The target is a thiamin pyrophosphokinase catalytic domain-containing protein from Bacteriovoracales.

Target sequence: MNLTEFNEELAKTNKLVIIGPMALTLPYIINSPIIYVDGGLNHRPSDDHPYLSVGDNDSNTTSDNLDITLDENKDFSDLTYALTLIPDNITEIKLFGFLGGRLDHQMVTLGSIHHFLKERKHQTRCHFEKKIIANSSGNFSFTHEGIFSILSLEEQEITISGACDYPLNGDKGVKTLSCLTLSNKAYGEIHITSKHPIFVYLLDKEVPDNNA

Starting minibinder sequence: GELLRFFEDSEDILKDLEDRFEDDYDVDIFLFIDYNDDEGIVIYTLWFTQGDYYNSYSVRYTLDYMDFDKDDDDEVYDFFYDIFEEGARQNARR

Structure prediction before any mutation:
Amino acid sequence: MNLTEFNEELAKTNKLVIIGPMALTLPYIINSPIIYVDGGLNHRPSDDHPYLSVGDNDSNTTSDNLDITLDENKDFSDLTYALTLIPDNITEIKLFGFLGGRLDHQMVTLGSIHHFLKERKHQTRCHFEKKIIANSSGNFSFTHEGIFSILSLEEQEITISGACDYPLNGDKGVKTLSCLTLSNKAYGEIHITSKHPIFVYLLDKEVPDNNA
Amino acid sequence: GELLRFFEDSEDILKDLEDRFEDDYDVDIFLFIDYNDDEGIVIYTLWFTQGDYYNSYSVRYTLDYMDFDKDDDDEVYDFFYDIFEEGARQNARR
Repeated sequence: MNLTEFNEELAKTNKLVIIGPMALTLPYIINSPIIYVDGGLNHRPSDDHPYLSVGDNDSNTTSDNLDITLDENKDFSDLTYALTLIPDNITEIKLFGFLGGRLDHQMVTLGSIHHFLKERKHQTRCHFEKKIIANSSGNFSFTHEGIFSILSLEEQEITISGACDYPLNGDKGVKTLSCLTLSNKAYGEIHITSKHPIFVYLLDKEVPDNNA
Repeated sequence: GELLRFFEDSEDILKDLEDRFEDDYDVDIFLFIDYNDDEGIVIYTLWFTQGDYYNSYSVRYTLDYMDFDKDDDDEVYDFFYDIFEEGARQNARR
């Protein structure tokens, strides 16, 4: 749909899904508007949903034209442009298809999300599939059983408390991409505070079988 | 495969359940379905967000434990309802 129609759909919700070219596994509940970035449109399901497609047309293998076509020679990524379209009321964003493939693309993607989250007026959370939670700032809690890592793309004071092996009381800064907060272990609810965006990497936990 | 078609056919039920549990528990819910046809395994993951709180619930099924009439909407609804209810019971107290 065009941008004006899509903005009307965005005004009705706090949730957005962004789908990129590396979408290996997609959720089957998409109860939100969708932005397709680059080859992400190739993964569009057949069901009706409000969507906007953005990128260059070279990777588009569908019969559909992109809603917004971008210049290949621009000095910003197609994801970065898509992020500029997101209004203040969107606070929960799921990203699919931006992990995997070339490592340099993944690193730039994390940087783009960091900068986007830093400018948000409301606390905003991005989920990279089931692997990474990016939180804009402030108080954040989650429940996990297993290994988790906290990573920051800028130096900041971070507190870590709750049911974990290695709490951090916030009296010293965590440096950019520091090993200090890698490979912690959670046994329940974890509480984090930060002044700037942080990334929580969750390692897979054993999933219990259901004997129903 | 057959699982992909089942999940596609179930989308309206899943959307209704997501909306119902979001309203009932005042949370945002995101459902993931990860499956491997070769191993006969499905993993259902629910993400719950509520203010500054996040939690997740995951459960694994083998296809043998999904032995209900997939053409009966009431049985399909009941199957997925139980997953949402168990996840919400464990996680929606925040």

All structures and outcomes here are computed predictions, plausible but not verified by measurement.

The first mutant puts histidine in place of Glu22 in the binder's first helix and threonine in place of Tyr61 in its third strand. Where these mutations are made, predicted affinity drops. Neither this mutant nor the start can be placed reliably on the target, so contacts offer no explanation. The start remains the running best.

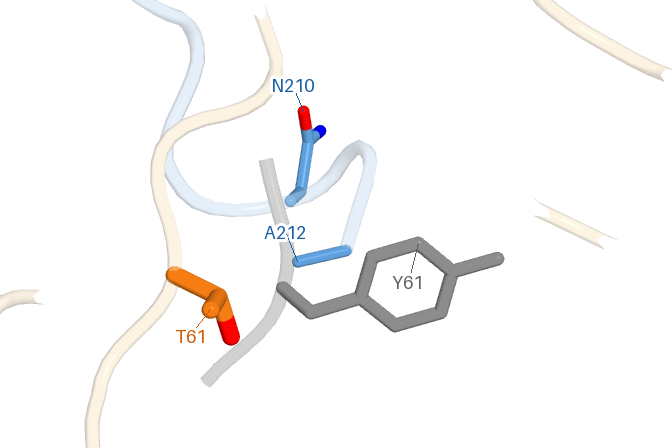
Threonine (orange) in place of binder Tyr61 (gray), with target Asn210 and Ala212 (blue). These views use one predicted model apiece and draw its polar contacts as dashes; the discussion ignores those that don't recur across predictions.

The mutant with histidine in place of helix residue Glu18 and proline in place of loop residue Ala92 is predicted to bind more tightly than the running best. The binder now takes a definite position, with His18 lying against target Ile29 and Asn31 and hydrogen bonding to the latter. Pro92 makes no lasting contact, so the histidine is the likelier contributor, though neither is tested alone. Both mutations carry forward.

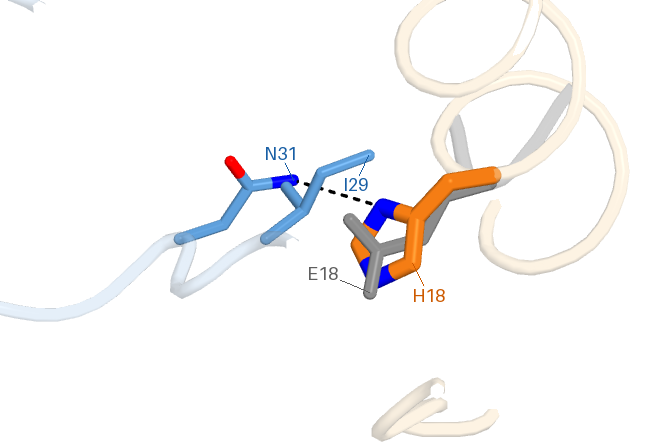
Histidine in place of binder Glu18, with target Ile29 and Asn31.

With alanine in place of Asp28 in the binder's first strand and lysine in place of loop residue Gly51, modelled binding comes out far weaker. Asp28 forms a salt bridge with target Lys15, despite sitting near the like-charged target Glu92, to which the Gly51 backbone hydrogen bonds. The mutant has no reliable placement. Losing the bridge or the glycine's flexibility could be responsible.

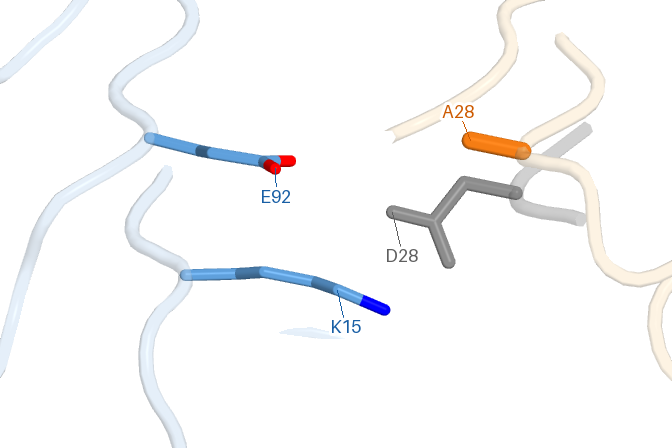
Alanine in place of binder Asp28, with target Lys15 and Glu92.

Where the helix takes valine in place of Glu8 and glutamate in place of Leu14, predicted affinity falls steeply. Glu8 only grazes target Tyr28, whereas Leu14 packs against it, and the mutant no longer docks convincingly. Putting a charge into that nonpolar contact is a plausible cause.

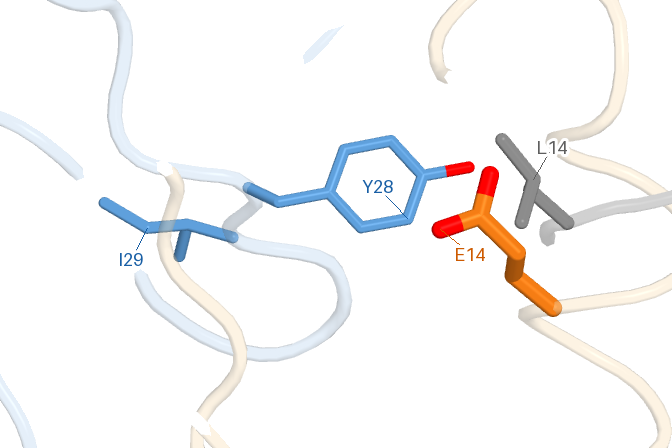
Glutamate in place of binder Leu14, with target Tyr28 and Ile29.

A binder carrying aspartate in place of Glu22 and glutamate in place of loop residue Tyr65 is expected to bind less tightly than the running best. Its position on the target becomes uncertain. Beforehand, Glu22 merely brushes target Asn31 and Tyr65 has no consistent partner, so the contacts leave this loss unexplained.

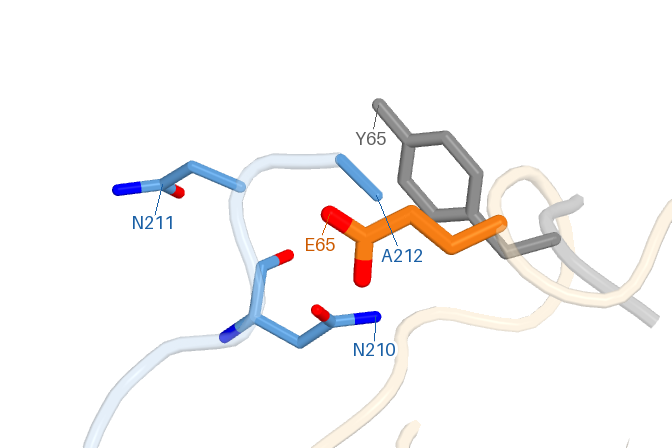
Glutamate in place of binder Tyr65, with target Asn210, Asn211 and Ala212.

With tyrosine in place of Phe7 and leucine in place of Lys15, both in the binder's helix, computed binding is about equal to the running best. Either aromatic ring rests on target Tyr28, and binder position 15 stays at the fringe, near target Ile29. Neither mutation is kept.

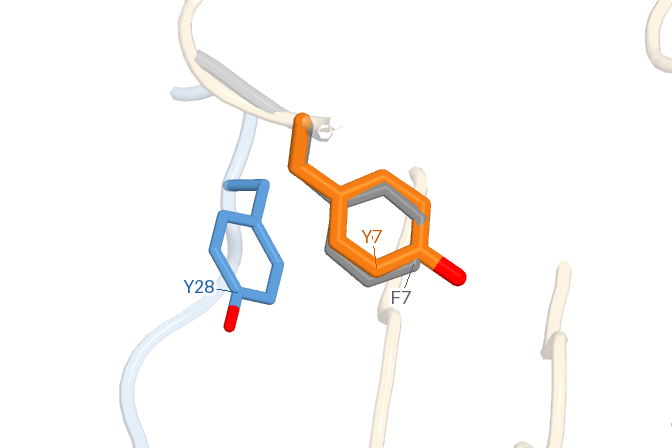
Tyrosine in place of binder Phe7, with target Tyr28.

Where the binder has isoleucine in place of Phe7 and serine in place of third-strand Thr62, predicted affinity is essentially preserved. Ile7 retains both the packing and the backbone hydrogen bond with target Tyr28, suggesting that a ring is optional here. Position 62 makes no regular contact in either form. The running best is unchanged.

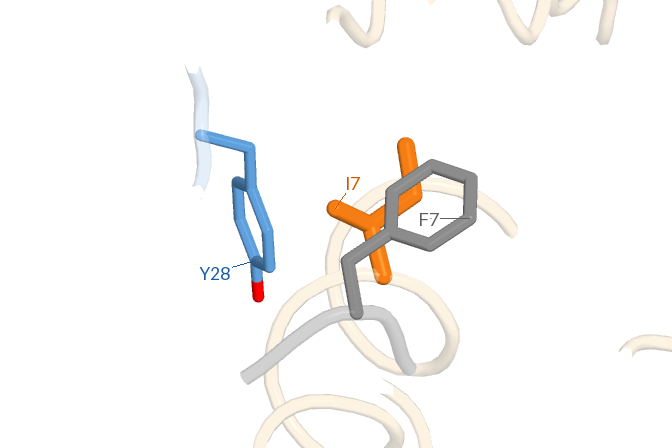
Isoleucine in place of binder Phe7, with target Tyr28.

The mutant with glutamate in place of Trp47, in the binder's second strand, is predicted to bind far more tightly. The tryptophan lies against target Phe96, Glu129 and Lys130, while the glutamate instead forms a salt bridge with target Lys94. A complementary charge appears to suit this largely charged patch better than a bulky ring. Helix contacts also shift, with binder Leu4 reaching target Tyr28 and binder Leu14 moving to target Ile30. This mutant becomes the running best.

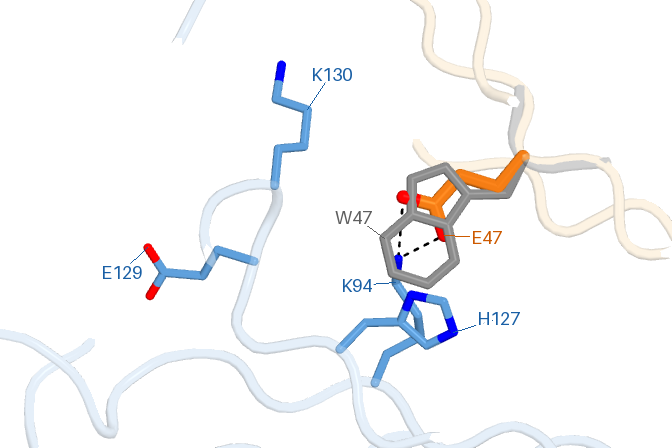
Glutamate in place of binder Trp47, with target Lys94, His127, Glu129 and Lys130.

With proline in place of Ile33 in the binder's first strand, modelled binding comes out weaker. Ile33 packs against target Tyr28 and pairs with it backbone to backbone, but Pro33 only skims target Thr25 and Leu26. Proline lacks an amide hydrogen and fits strands poorly, which probably explains the lost pairing.

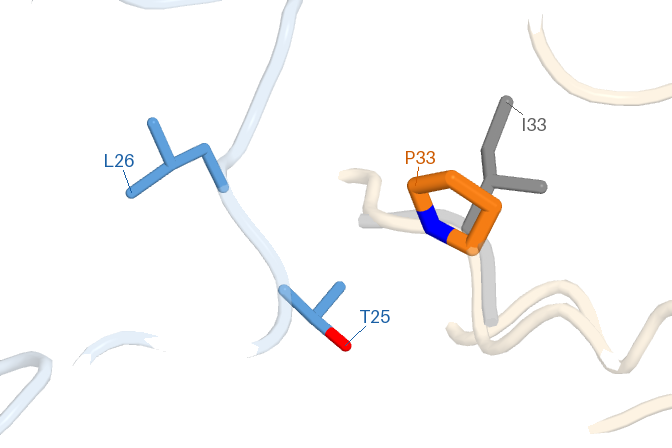
Proline in place of binder Ile33, with target Thr25 and Leu26.

Where the binder takes lysine in place of loop residue Asp52 and methionine in place of third-strand Arg60, predicted affinity declines. Lys52 keeps the backbone pairing with target Ser141 and adds hydrogen bonds to target Arg125 and Asn139. Met60 keeps the backbone bonds to target Pro208 and Asn210 but loses the salt bridge to target Asp209. That loss may outweigh the gains, although the two effects cannot be separated.

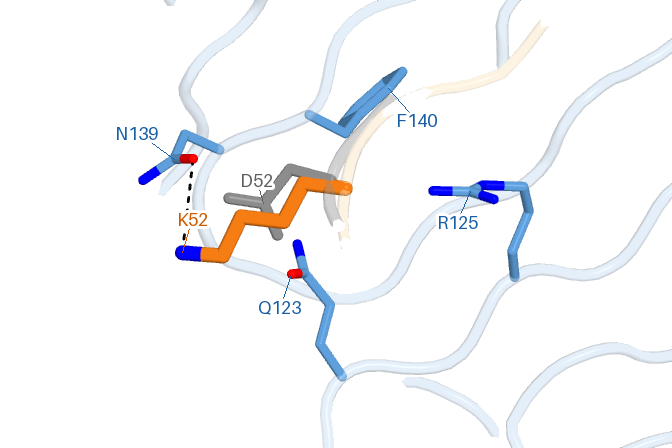
Lysine in place of binder Asp52, with target Arg125, Asn139 and Phe140.

A binder with tyrosine in place of second-strand Thr49 is expected to bind far less tightly. Thr49 sits against target Glu92, whereas the tyrosine reaches target His127 and hydrogen bonds to target Lys94. Elsewhere, binder Leu31 loses its backbone bond to target Ile30, and binder Leu4 leaves target Tyr28. The larger ring seems to win local contacts at the expense of the wider fit.

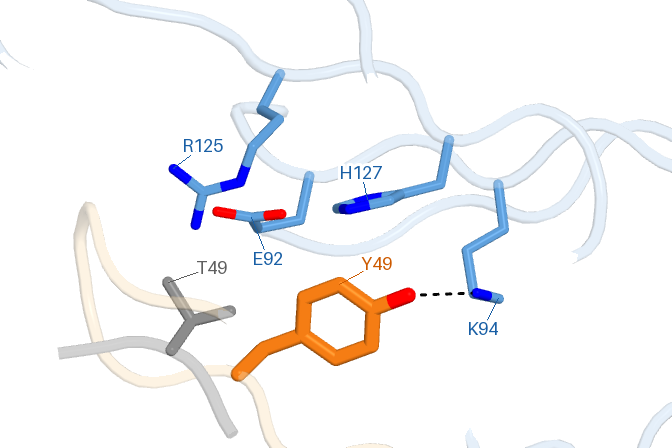
Tyrosine in place of binder Thr49, with target Glu92, Lys94 and His127.

With serine in place of helix residue Glu11 and aspartate in place of Tyr65, computed binding roughly matches the running best. Glu11's hydrogen bond to target Tyr28 and Tyr65's packing against target Asn210 and Asn211 dwindle to glancing contact. Neither interaction appears essential, and the mutations are not carried forward.

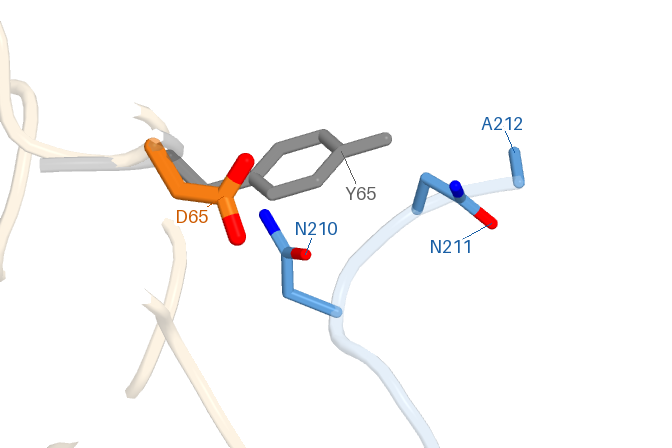
Aspartate in place of binder Tyr65, with target Asn210, Asn211 and Ala212.

Where the binder has aspartate in place of first-strand Phe30 and valine in place of Asp52, predicted affinity plunges. Phe30 nestles among target Lys15, Val17, Ser32 and Lys94. Asp30 gains a salt bridge to Lys94 but leaves the others, while Val52 preserves the backbone pairing with target Ser141. The new charge pair may be a poor substitute for the ring's packing, though the valine could also contribute.

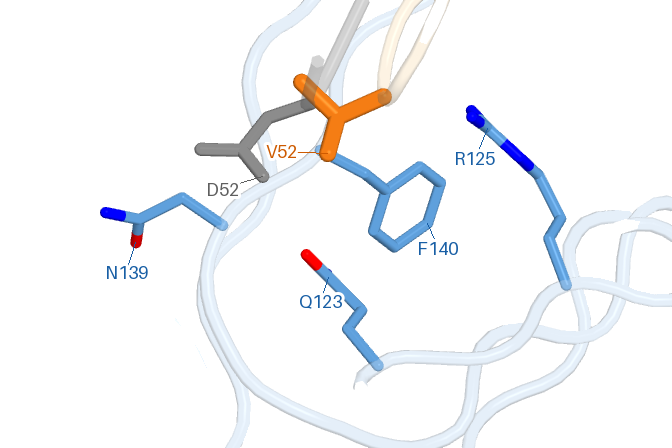
Valine in place of binder Asp52, with target Arg125, Asn139 and Phe140.

The mutant with serine in place of third-strand Asn55 and glutamate in place of Tyr65 is predicted to bind less tightly. Position 55 hardly meets target Thr143 either way. Glu65 gives up the packing against target Asn210 and Asn211, but so does the tolerated Asp65, making that an incomplete explanation. The lost backbone bond between binder Leu31 and target Ile30 may matter more.

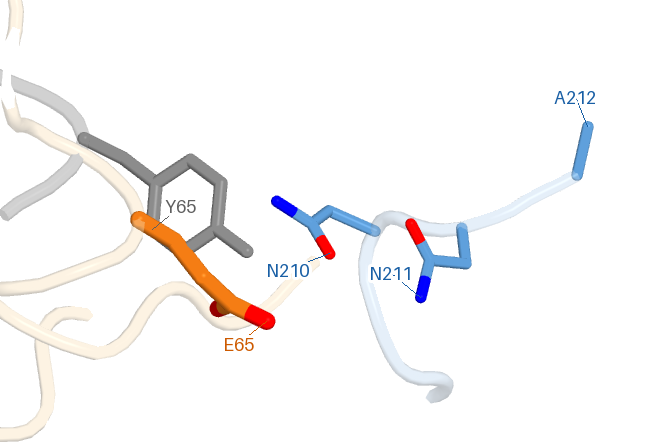
Glutamate in place of binder Tyr65, with target Asn210, Asn211 and Ala212.

With methionine in place of Leu14 and tryptophan in place of first-strand Asp34, modelled binding comes out stronger than for the running best. Met14 keeps the contact with target Ile30 and also reaches target Tyr28. Asp34 only brushes target Pro27 and Lys130, whereas Trp34 settles against target Leu26, Pro27 and Phe96. Both mutations plausibly bury more nonpolar surface, so neither takes sole credit, and both are kept.

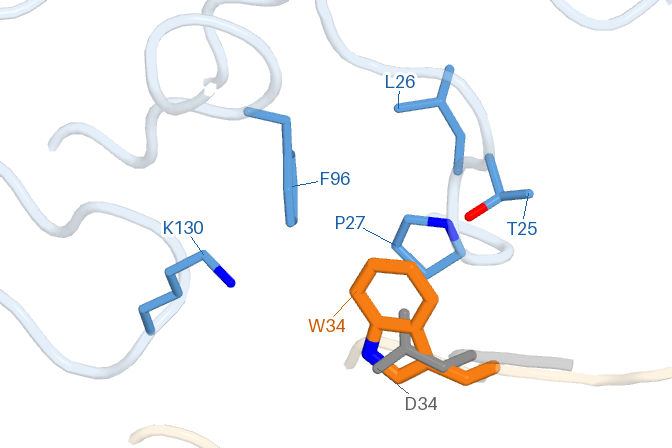
Tryptophan in place of binder Asp34, with target Leu26, Pro27 and Phe96.

Where the binder carries tryptophan in place of Asp52 and methionine in place of Arg60, predicted affinity falls sharply. Trp52 retains the aspartate's contacts and adds target Phe140. Met60 still touches target Asp209 but loses the salt bridge, and this time the backbone bonds to target Pro208 and Asn210 as well. A loosened hold on the target's tail is a possible cause, though the methionine is never tested alone.

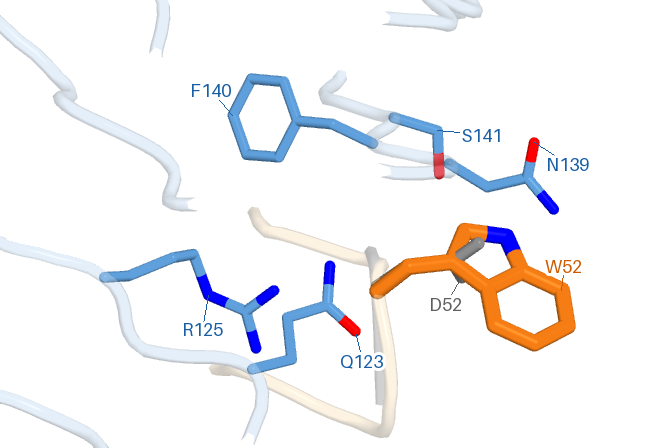
Tryptophan in place of binder Asp52, with target Asn139, Phe140 and Ser141.

The best design overall carries Met14, His18, Trp34, Glu47 and Pro92, and is predicted to bind far more tightly than the start.

Final sequence: GELLRFFEDSEDIMKDLHDRFEDDYDVDIFLFIWYNDDEGIVIYTLEFTQGDYYNSYSVRYTLDYMDFDKDDDDEVYDFFYDIFEEGARQNPRR

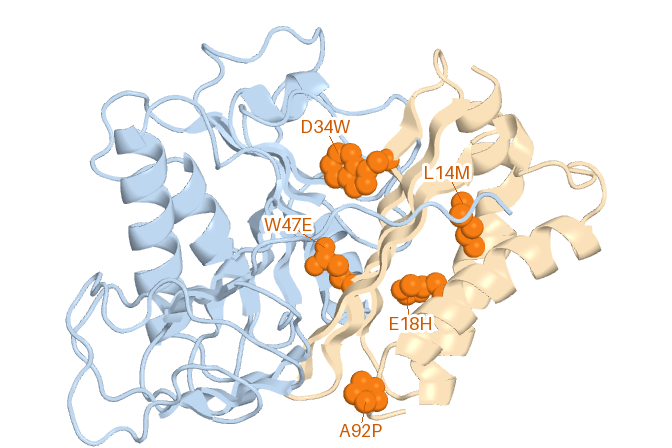
The final complex, with the target in pale blue, the binder in pale orange and the side chains that differ from the start as orange spheres.

The predictions favor a binder that combines nonpolar packing, well-placed charges and backbone pairing. The clearest preference is for glutamate over tryptophan at binder position 47, opposite target Lys94. Paired mutations suggest aromatic rings at binder position 30, against target Val17, and at position 34, against target Leu26, Pro27 and Phe96. In the helix, they point to a nonpolar side chain at 14 for target Tyr28 and Ile30, and histidine at 18 for target Asn31. Position 7 accepts either a ring or a branched hydrophobe.

The favored binder also keeps Ile33 paired with target Tyr28, Asp52 with target Ser141, and Arg60 with the target's tail, where its charge meets Asp209. The predictions argue against proline at binder position 33 and a bulky ring at 49 and, less certainly, against acids at 14 or 30 and replacing Asp52 and Arg60 together.